Designing a nanobody against a bacterial DUF559 protein

A phenylalanine on a helix, with a leucine and a second phenylalanine on a nearby strand, marks a greasy patch amid the charged residues of this bacterial DUF559 domain-containing protein. All structures and outcomes here are predictions from a model, and real binding may differ.

The target: MVSAEIILWSRLKNKQLKGLKFRRQYSIGNFVVDFYCPEFKLVIELDGMTHDNSENKDIKRQEFIESFGIKCLRFTNNNIYKELDKVLEFILNTLPPRPSATPPCKGGDK

The starting nanobody: QVQLQESGGGLVQPGGSLRLSCAASGTISYLAEMGWYRQAPGKERELVASISLIGTAKYAESVEGRFTISRDNVKNTLYLQMNSLKPEDTAMYYCRDEYRGSWGQGTQVTVSS

The predicted pose of the binder on its target:
């Protein structure tokens, strides 16, 4: 059986998603997050991946991560299994426009 | 912490409509699944509808086709459009952040002739 983490990683790795670099199982302080994009300080978490179900620990973990100015998106495993393309589009729409979004020169105007 | 505040409840006749809102405030650096629950007097609180971050909705069978959940991730607001209301929909309605387990204070919906 292929986990939702493996499925999502197969679409994020090697800068496949519009050239964005993601790291898997990335450490922020003492906590490990499922995926992290350093360029935009974006964490992506999957429901089955957050362990330790203590509500108090989850709150403190999230507050610590957010203290670094990191934005977090949390998807369900079913989002990955059944609606992966919508997840990828949502991730891209969450990001501000990149400075390089301007088209390259048309070969002559510059 | 995230703070949730519901509004839009009230008294309405059978067959009428109401639109509930749930405003989320506080440190909003994360986005996750949200839900609407209701509790009628003497009954357990039950899930009415939930919506994932990407907008995928699920509904209790008793409200499917009559209620519509939606969300505005820019305003951090959750909505429940309730149409074709029945006396059985009378309850206190609560929004919930499904990741943190946070609840709002509730808004009363009363469907009576």
């Amino acid at each position: 059986m292929v986990s939702a983490e493996i499925i999502l990683w197969s679409r994020l790795k090697n800068k496949q998603l519009k050239g964005l670099k993601f790291r898997r199982q990335y450490s922020i302080g003492n906590f490990v997050v499922d995926f992290y994009c350093p360029e935009f300080k974006l964490v992506i978490e999957l429901d089955g991946m957050t362990h330790d179900n203590s509500e108090n620990k989850d709150i403190k973990r999230q507050e610590f991560i957010e203290s670094f100015g990191i934005k977090c998106l949390r998807f369900t495993n079913n989002n990955i299994y059944k609606e992966l393309d919508k997840v990828l589009e949502f991730i891209l729409n969450t990001l501000p426009p990149r400075p390089s979004a301007t088209p390259p020169c048309k070969g002559g105007d510059k | 912490q995230v703070q949730l505040q519901e509004s839009g409840g009230g008294l309405v006749q059978p067959g009428g409509s109401l639109r509930l809102s749930c405003a989320a405030s506080g440190t909003i650096s994360y986005l996750a699944e949200m839900g609407w629950y209701r509790q009628a007097p003497g009954k357990e609180r039950e899930l009415v509808a939930s919506i994932s971050l990407i907008g995928t909705a699920k509904y209790a069978e008793s409200v499917e086709g009559r209620f519509t959940i939606s969300r505005d991730n820019v305003k951090n607001t959750l909505y429940l459009q309730m149409n074709s209301l029945k006396p059985e929909d009378t309850a206190m309605y609560y929004c919930r952040d499904e990741y943190r387990g946070s609840w709002g204070q509730g808004t009363q919906v009363t469907v009576s002739s």

Numbering runs sequentially along each chain, without antibody conventions. Every swap is in the nanobody and is made on the incumbent, the best design so far.

1. What does Leu53Trp/Tyr99Phe do in CDR2 and CDR3? It is predicted to impair binding severely. In the starting design, Leu53 nestles against the target's Leu73, Phe75 and Phe90, while Tyr99 lies on the target's Arg74. The variant cannot be placed reliably. Tryptophan may crowd the patch, or the tyrosine hydroxyl may be missed; this trial cannot separate the two.

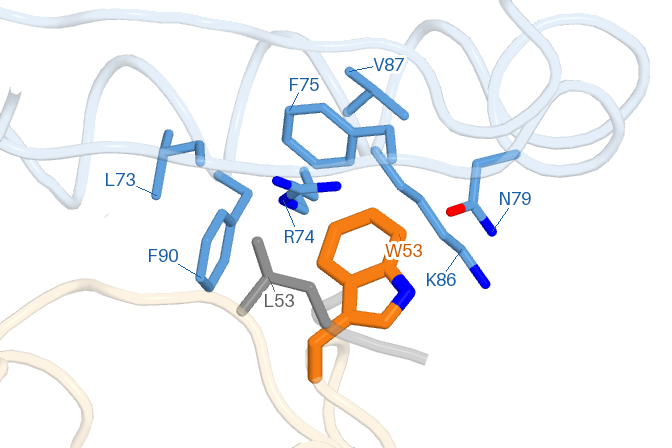
Leu53Trp near the target's Leu73, Phe75 and Phe90, with the old side chain gray, the new one orange and target residues blue. Throughout, dashed lines are the polar contacts of just the one model drawn; a bond that most other predictions lack is treated as absent in the text.

2. How does Thr56Tyr fare in CDR2? It is inferior by the score. Thr56 rests against the target's Glu83 and hydrogen-bonds to it, whereas the variant's docking is uncertain. Tyrosine also has a hydroxyl, but probably holds it too far out to serve the same carboxylate.

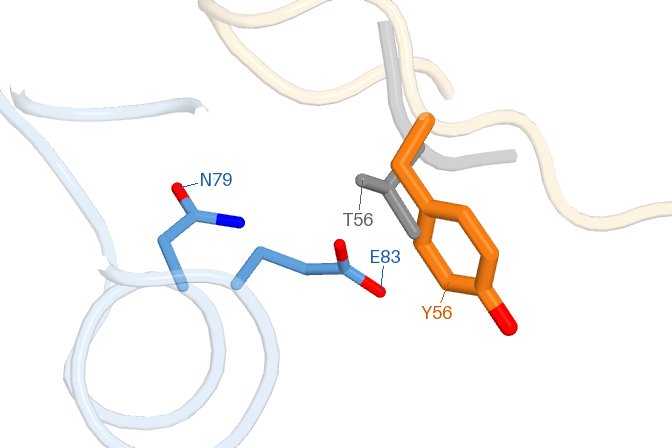
Thr56Tyr beside the target's Asn79 and Glu83.

3. What follows from Ser29Ala/Leu53Lys? The pair is far inferior by the score, with no dependable complex. Ser29 in CDR1 touches the target's Glu66 and forms a backbone hydrogen bond with its Cys72, a bond alanine could in principle keep. Lysine brings a charge to the hydrophobic patch, which makes it the likelier culprit, though neither swap is tried alone.

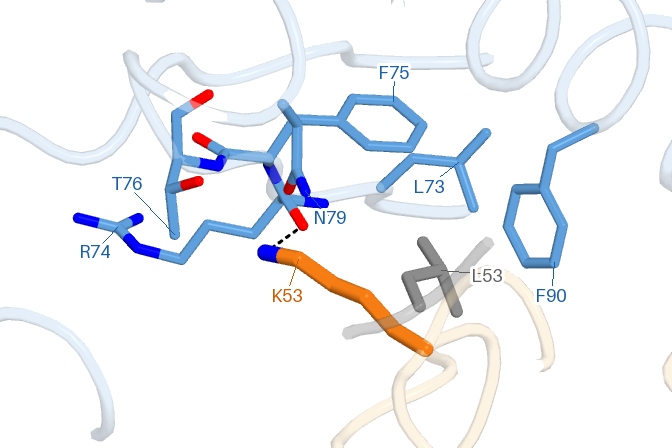
Leu53Lys with the target's Leu73, Phe75 and Phe90.

4. What is the effect of Ser52Asn in CDR2? It is predicted to impair binding. Serine hydrogen-bonds to the target's Asn79, but asparagine only grazes that residue and Glu83. The nanobody's Asn73 and Arg100 gain contacts, yet its Ser29 and Leu31 lose their backbone bonds to the target's Cys72, suggesting a disturbance that reaches CDR1.

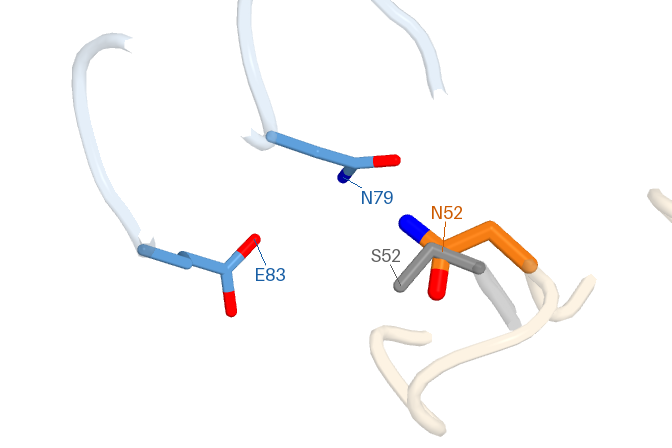
Ser52Asn next to the target's Asn79 and Glu83.

5. Where does Thr56Trp leave the design? The score puts it below the incumbent, and the model finds no convincing placement. As with tyrosine, a large ring seems a poor substitute for a short polar side chain bonded to the target's Glu83.

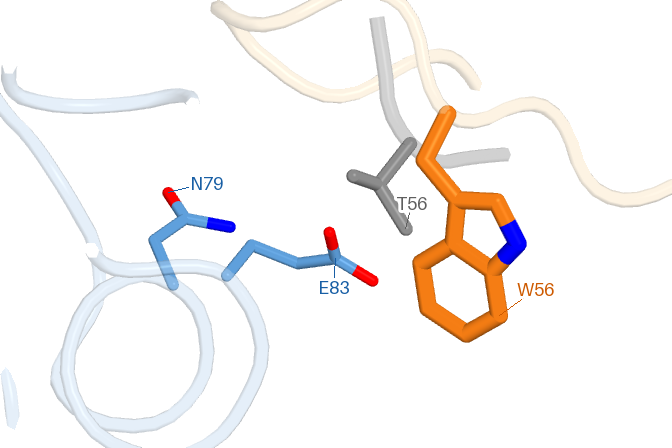
Thr56Trp alongside the target's Asn79 and Glu83.

6. What happens with Tyr30Asp/Thr56Ile? Binding is predicted to be greatly impaired, and the arrangement of the complex is unclear. Aspartate removes a CDR1 ring that leans on the target's Gln62 and Cys72, and adds negative charge near its Glu66. Isoleucine branches like threonine but has no hydroxyl for the target's Glu83. Either could be costly.

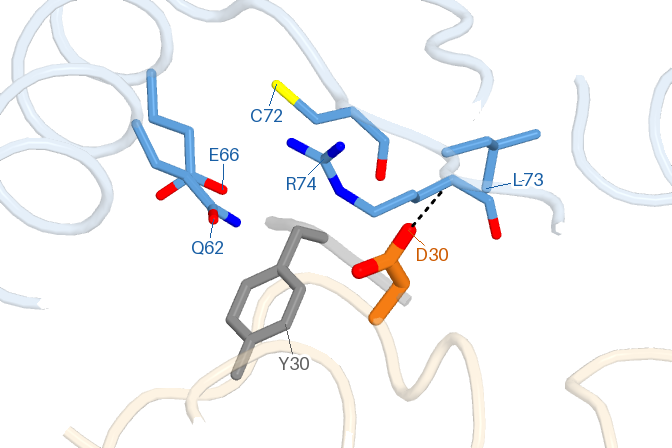
Tyr30Asp near the target's Gln62, Glu66 and Cys72.

7. How does Ala32Pro/Ser52Asp compare? It is predicted to improve binding and becomes the incumbent. Pro32 sits on the target's Arg74 as alanine did, and Asp52 keeps the hydrogen bond to its Asn79. The differences lie elsewhere in CDR1: Thr27 now bonds to the target's Glu66, and Ile28 meets its Glu66 and Gly69. Ser29 gives up its earlier contacts, while Tyr30 leaves the target's Cys72 for its Leu73, Phe90 and Thr94. Proline's rigid ring might favor this loop shape, but the credit belongs to the pair.

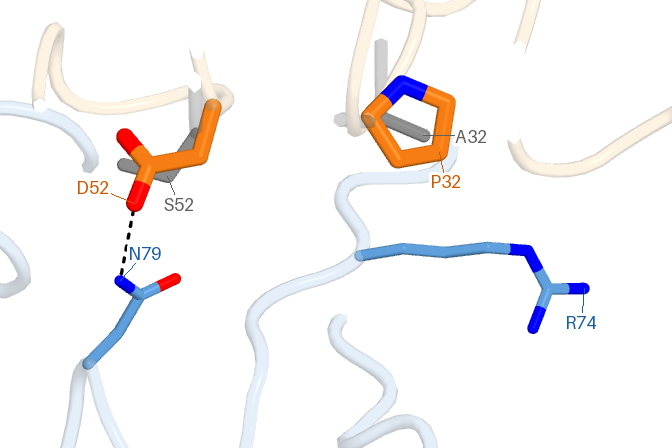
Ala32Pro and Ser52Asp with the target's Arg74 and Asn79.

8. What comes of Tyr30His? This variant is inferior by the score. Of tyrosine's partners on the target, Leu73, Phe90 and Thr94, histidine reaches only Leu73. The nanobody's Thr27 also loses its hydrogen bond and Ile28 some of its packing. A smaller, more polar ring apparently covers the patch less well.

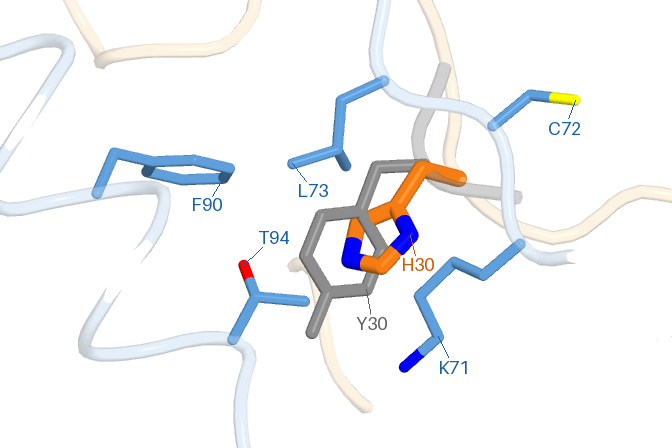
Tyr30His with the target's Leu73, Phe90 and Thr94.

9. What does Glu33Asn do in CDR1? It is superior by the score and is carried forward. Neither side chain touches the target consistently, so direct contacts do not explain the gain. Elsewhere, the nanobody's Arg96 and Arg100 form salt bridges with the target's Glu55 and Glu66, respectively, although its Asp52 comes close to the like-charged Glu83. Shedding a negative charge may suit this acid-rich surface.

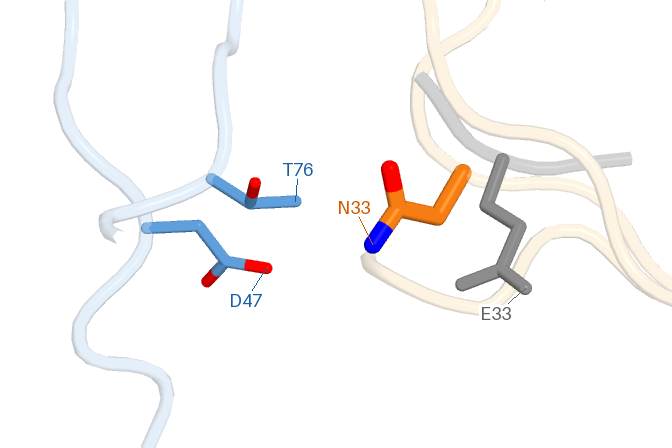
Glu33Asn with the target's Asp47 and Thr76.

10. How does the design respond to Tyr99Trp? A large impairment of binding is predicted. In the incumbent, Tyr99 fits against the target's Met49, Asp58 and Arg74, and hydrogen-bonds to that arginine. Tryptophan touches Gln62 and Arg74 but makes no such bond, and the nanobody's Ile28 loses much of its packing. Extra ring surface does not appear to replace tyrosine's shape and hydroxyl.

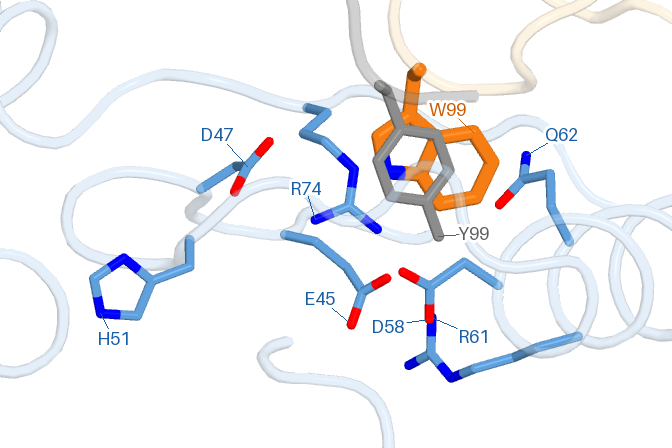
Tyr99Trp among the target's Asp58, Gln62 and Arg74.

11. What is the result of Thr27Gly/I‌le54Trp? It falls far below the incumbent by the score, with no trustworthy docking. Glycine removes the side chain that bonds to the target's Glu66. Ile54 in CDR2 is surrounded by the target's Phe75, Asn79, Glu83, Lys86, Val87 and Phe90, so tryptophan may lack room. The share of each swap is unknown.

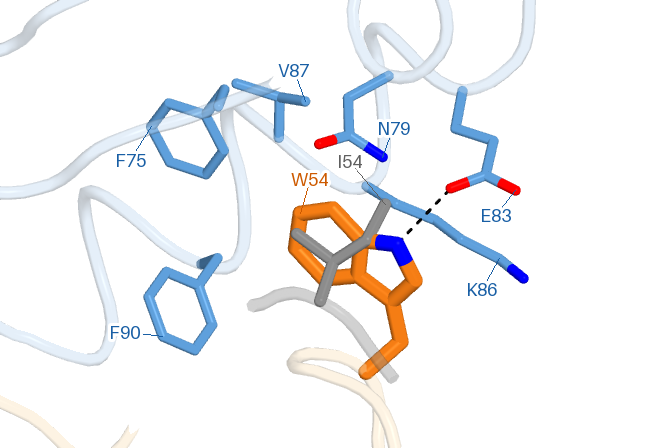
Ile54Trp with the target's Phe75, Val87 and Phe90.

12. What about Tyr99Asn? It is predicted to impair binding sharply. Asparagine still touches the target's Arg74, but the hydrogen bond and the contacts with Met49 and Asp58 disappear. The nanobody shifts: its Tyr30 picks up the target's Lys71 and Cys72 backbone, while its Thr27 and Ile28 leave Glu66. Together with trial 10, this suggests that position 99 needs both reach and a well-placed polar tip.

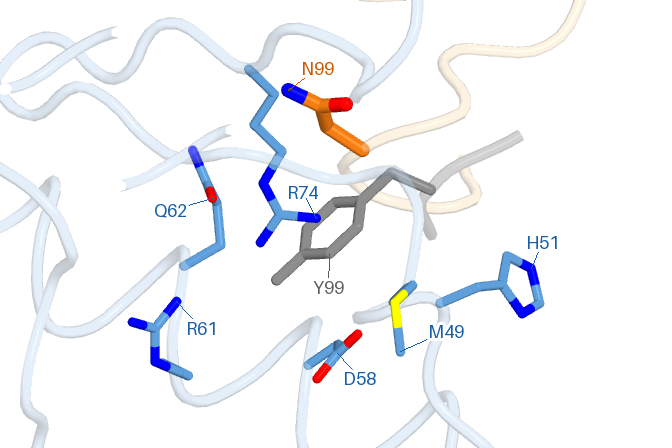
Tyr99Asn near the target's Met49, Asp58 and Arg74.

13. How does Tyr30Trp rank? The score places it far behind the incumbent. Tryptophan keeps the target's Leu73, Phe90 and Thr94 and adds Lys71, so its own contacts do not account for the drop. However, the nanobody's framework Asn73 leaves the target's Phe90, and its Arg96 loses the salt bridge to Glu55. The larger ring may unsettle the overall fit.

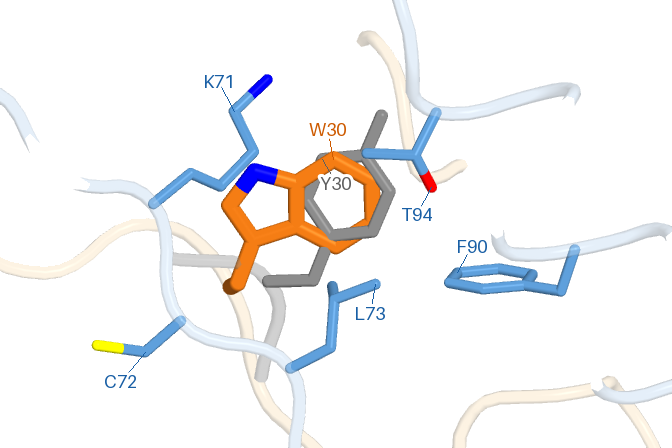
Tyr30Trp with the target's Lys71, Leu73, Phe90 and Thr94.

14. What does Ile28Trp/Thr56Asn bring? The combination is much inferior by the score. Ile28 lies along the target's Glu66, Gly69, Ile70 and Lys71, whereas tryptophan retains only Glu66. Asn56 preserves the hydrogen bond to the target's Glu83, and the nanobody's Asn73 loses Phe90. The lost packing points toward position 28, without clearing the other swap.

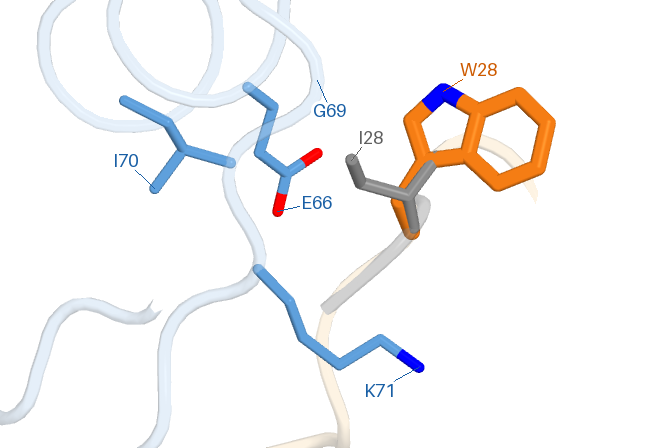
Ile28Trp beside the target's Glu66, Gly69, Ile70 and Lys71.

15. How does Asp52His/Ile54Asn turn out? It is predicted to impair binding heavily, and the complex becomes uncertain. Histidine replaces the partner of the target's Asn79 with a bulkier ring, while asparagine puts a polar amide where isoleucine met the target's Phe75, Val87 and Phe90. Both are plausible causes.

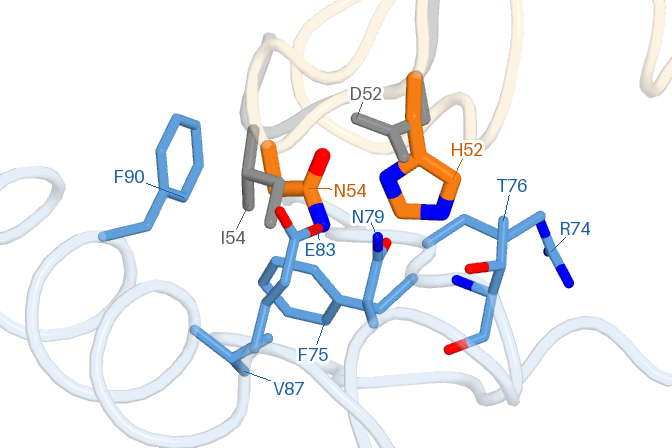
Asp52His and Ile54Asn, laid onto the earlier design's pose, with the target's Phe75, Asn79, Val87 and Phe90.

16. What does Asp52Ile do? By the score it is far inferior, and no reliable placement emerges. Isoleucine removes the negative charge near the target's Glu83, but its side chain cannot hydrogen-bond to Asn79. That bond seems to matter more than the repulsion, though added bulk may also contribute.

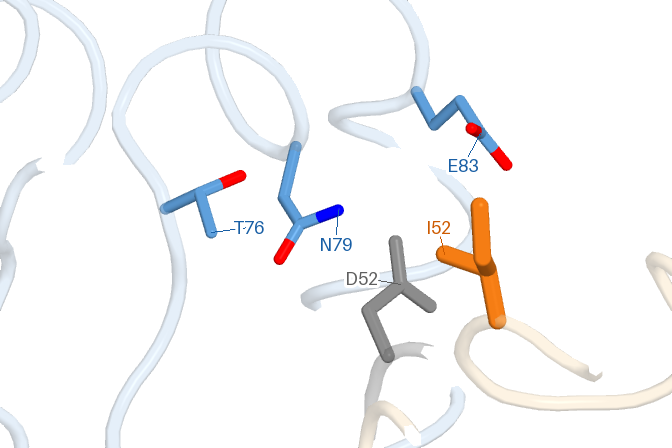
Asp52Ile near the target's Thr76, Asn79 and Glu83.

The best design comes from trial 9 and carries Ala32Pro/Glu33Asn/Ser52Asp. It is far superior to the start by the score, and its interface is predicted with confidence.

Its sequence: QVQLQESGGGLVQPGGSLRLSCAASGTISYLPNMGWYRQAPGKERELVASIDLIGTAKYAESVEGRFTISRDNVKNTLYLQMNSLKPEDTAMYYCRDEYRGSWGQGTQVTVSS

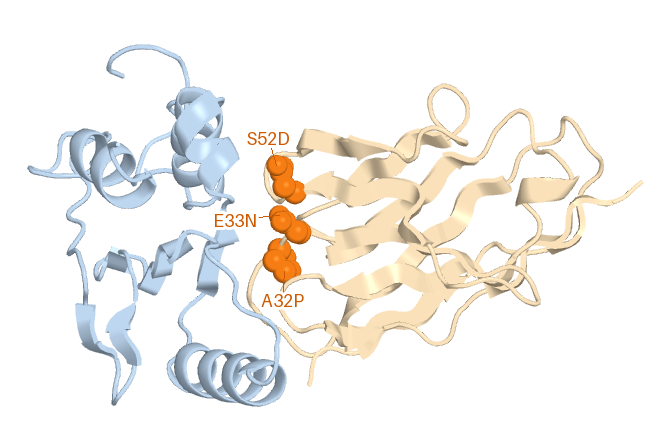
The final complex, with the target pale blue, the nanobody pale orange and the side chains that differ from the start as orange spheres.

The predictions favor covering the target's Leu73, Phe75 and Phe90 with moderately sized hydrophobic side chains: the nanobody's Leu53 and Ile54, joined by Tyr30. Its Ile28 extends the packing toward the target's Gly69 to Lys71. Bulkier or more polar replacements at these positions all lose, although only position 30 is tested alone.

Around that patch, the predictions favor small hydrogen-bonding side chains on the nanobody: Asp52 for the target's Asn79, Thr56 for Glu83, and Thr27 and Ser29 for Glu66. The target's Arg74 is met by Pro32 and by Tyr99, which both packs and hydrogen-bonds. Neutral Asn33 is preferred to glutamate, and the nanobody's Arg96 and Arg100 pair with the target's Glu55 and Glu66. The swaps to avoid are those that remove these hydrogen bonds or add bulk, as tryptophan appears only in losing variants wherever it is tried.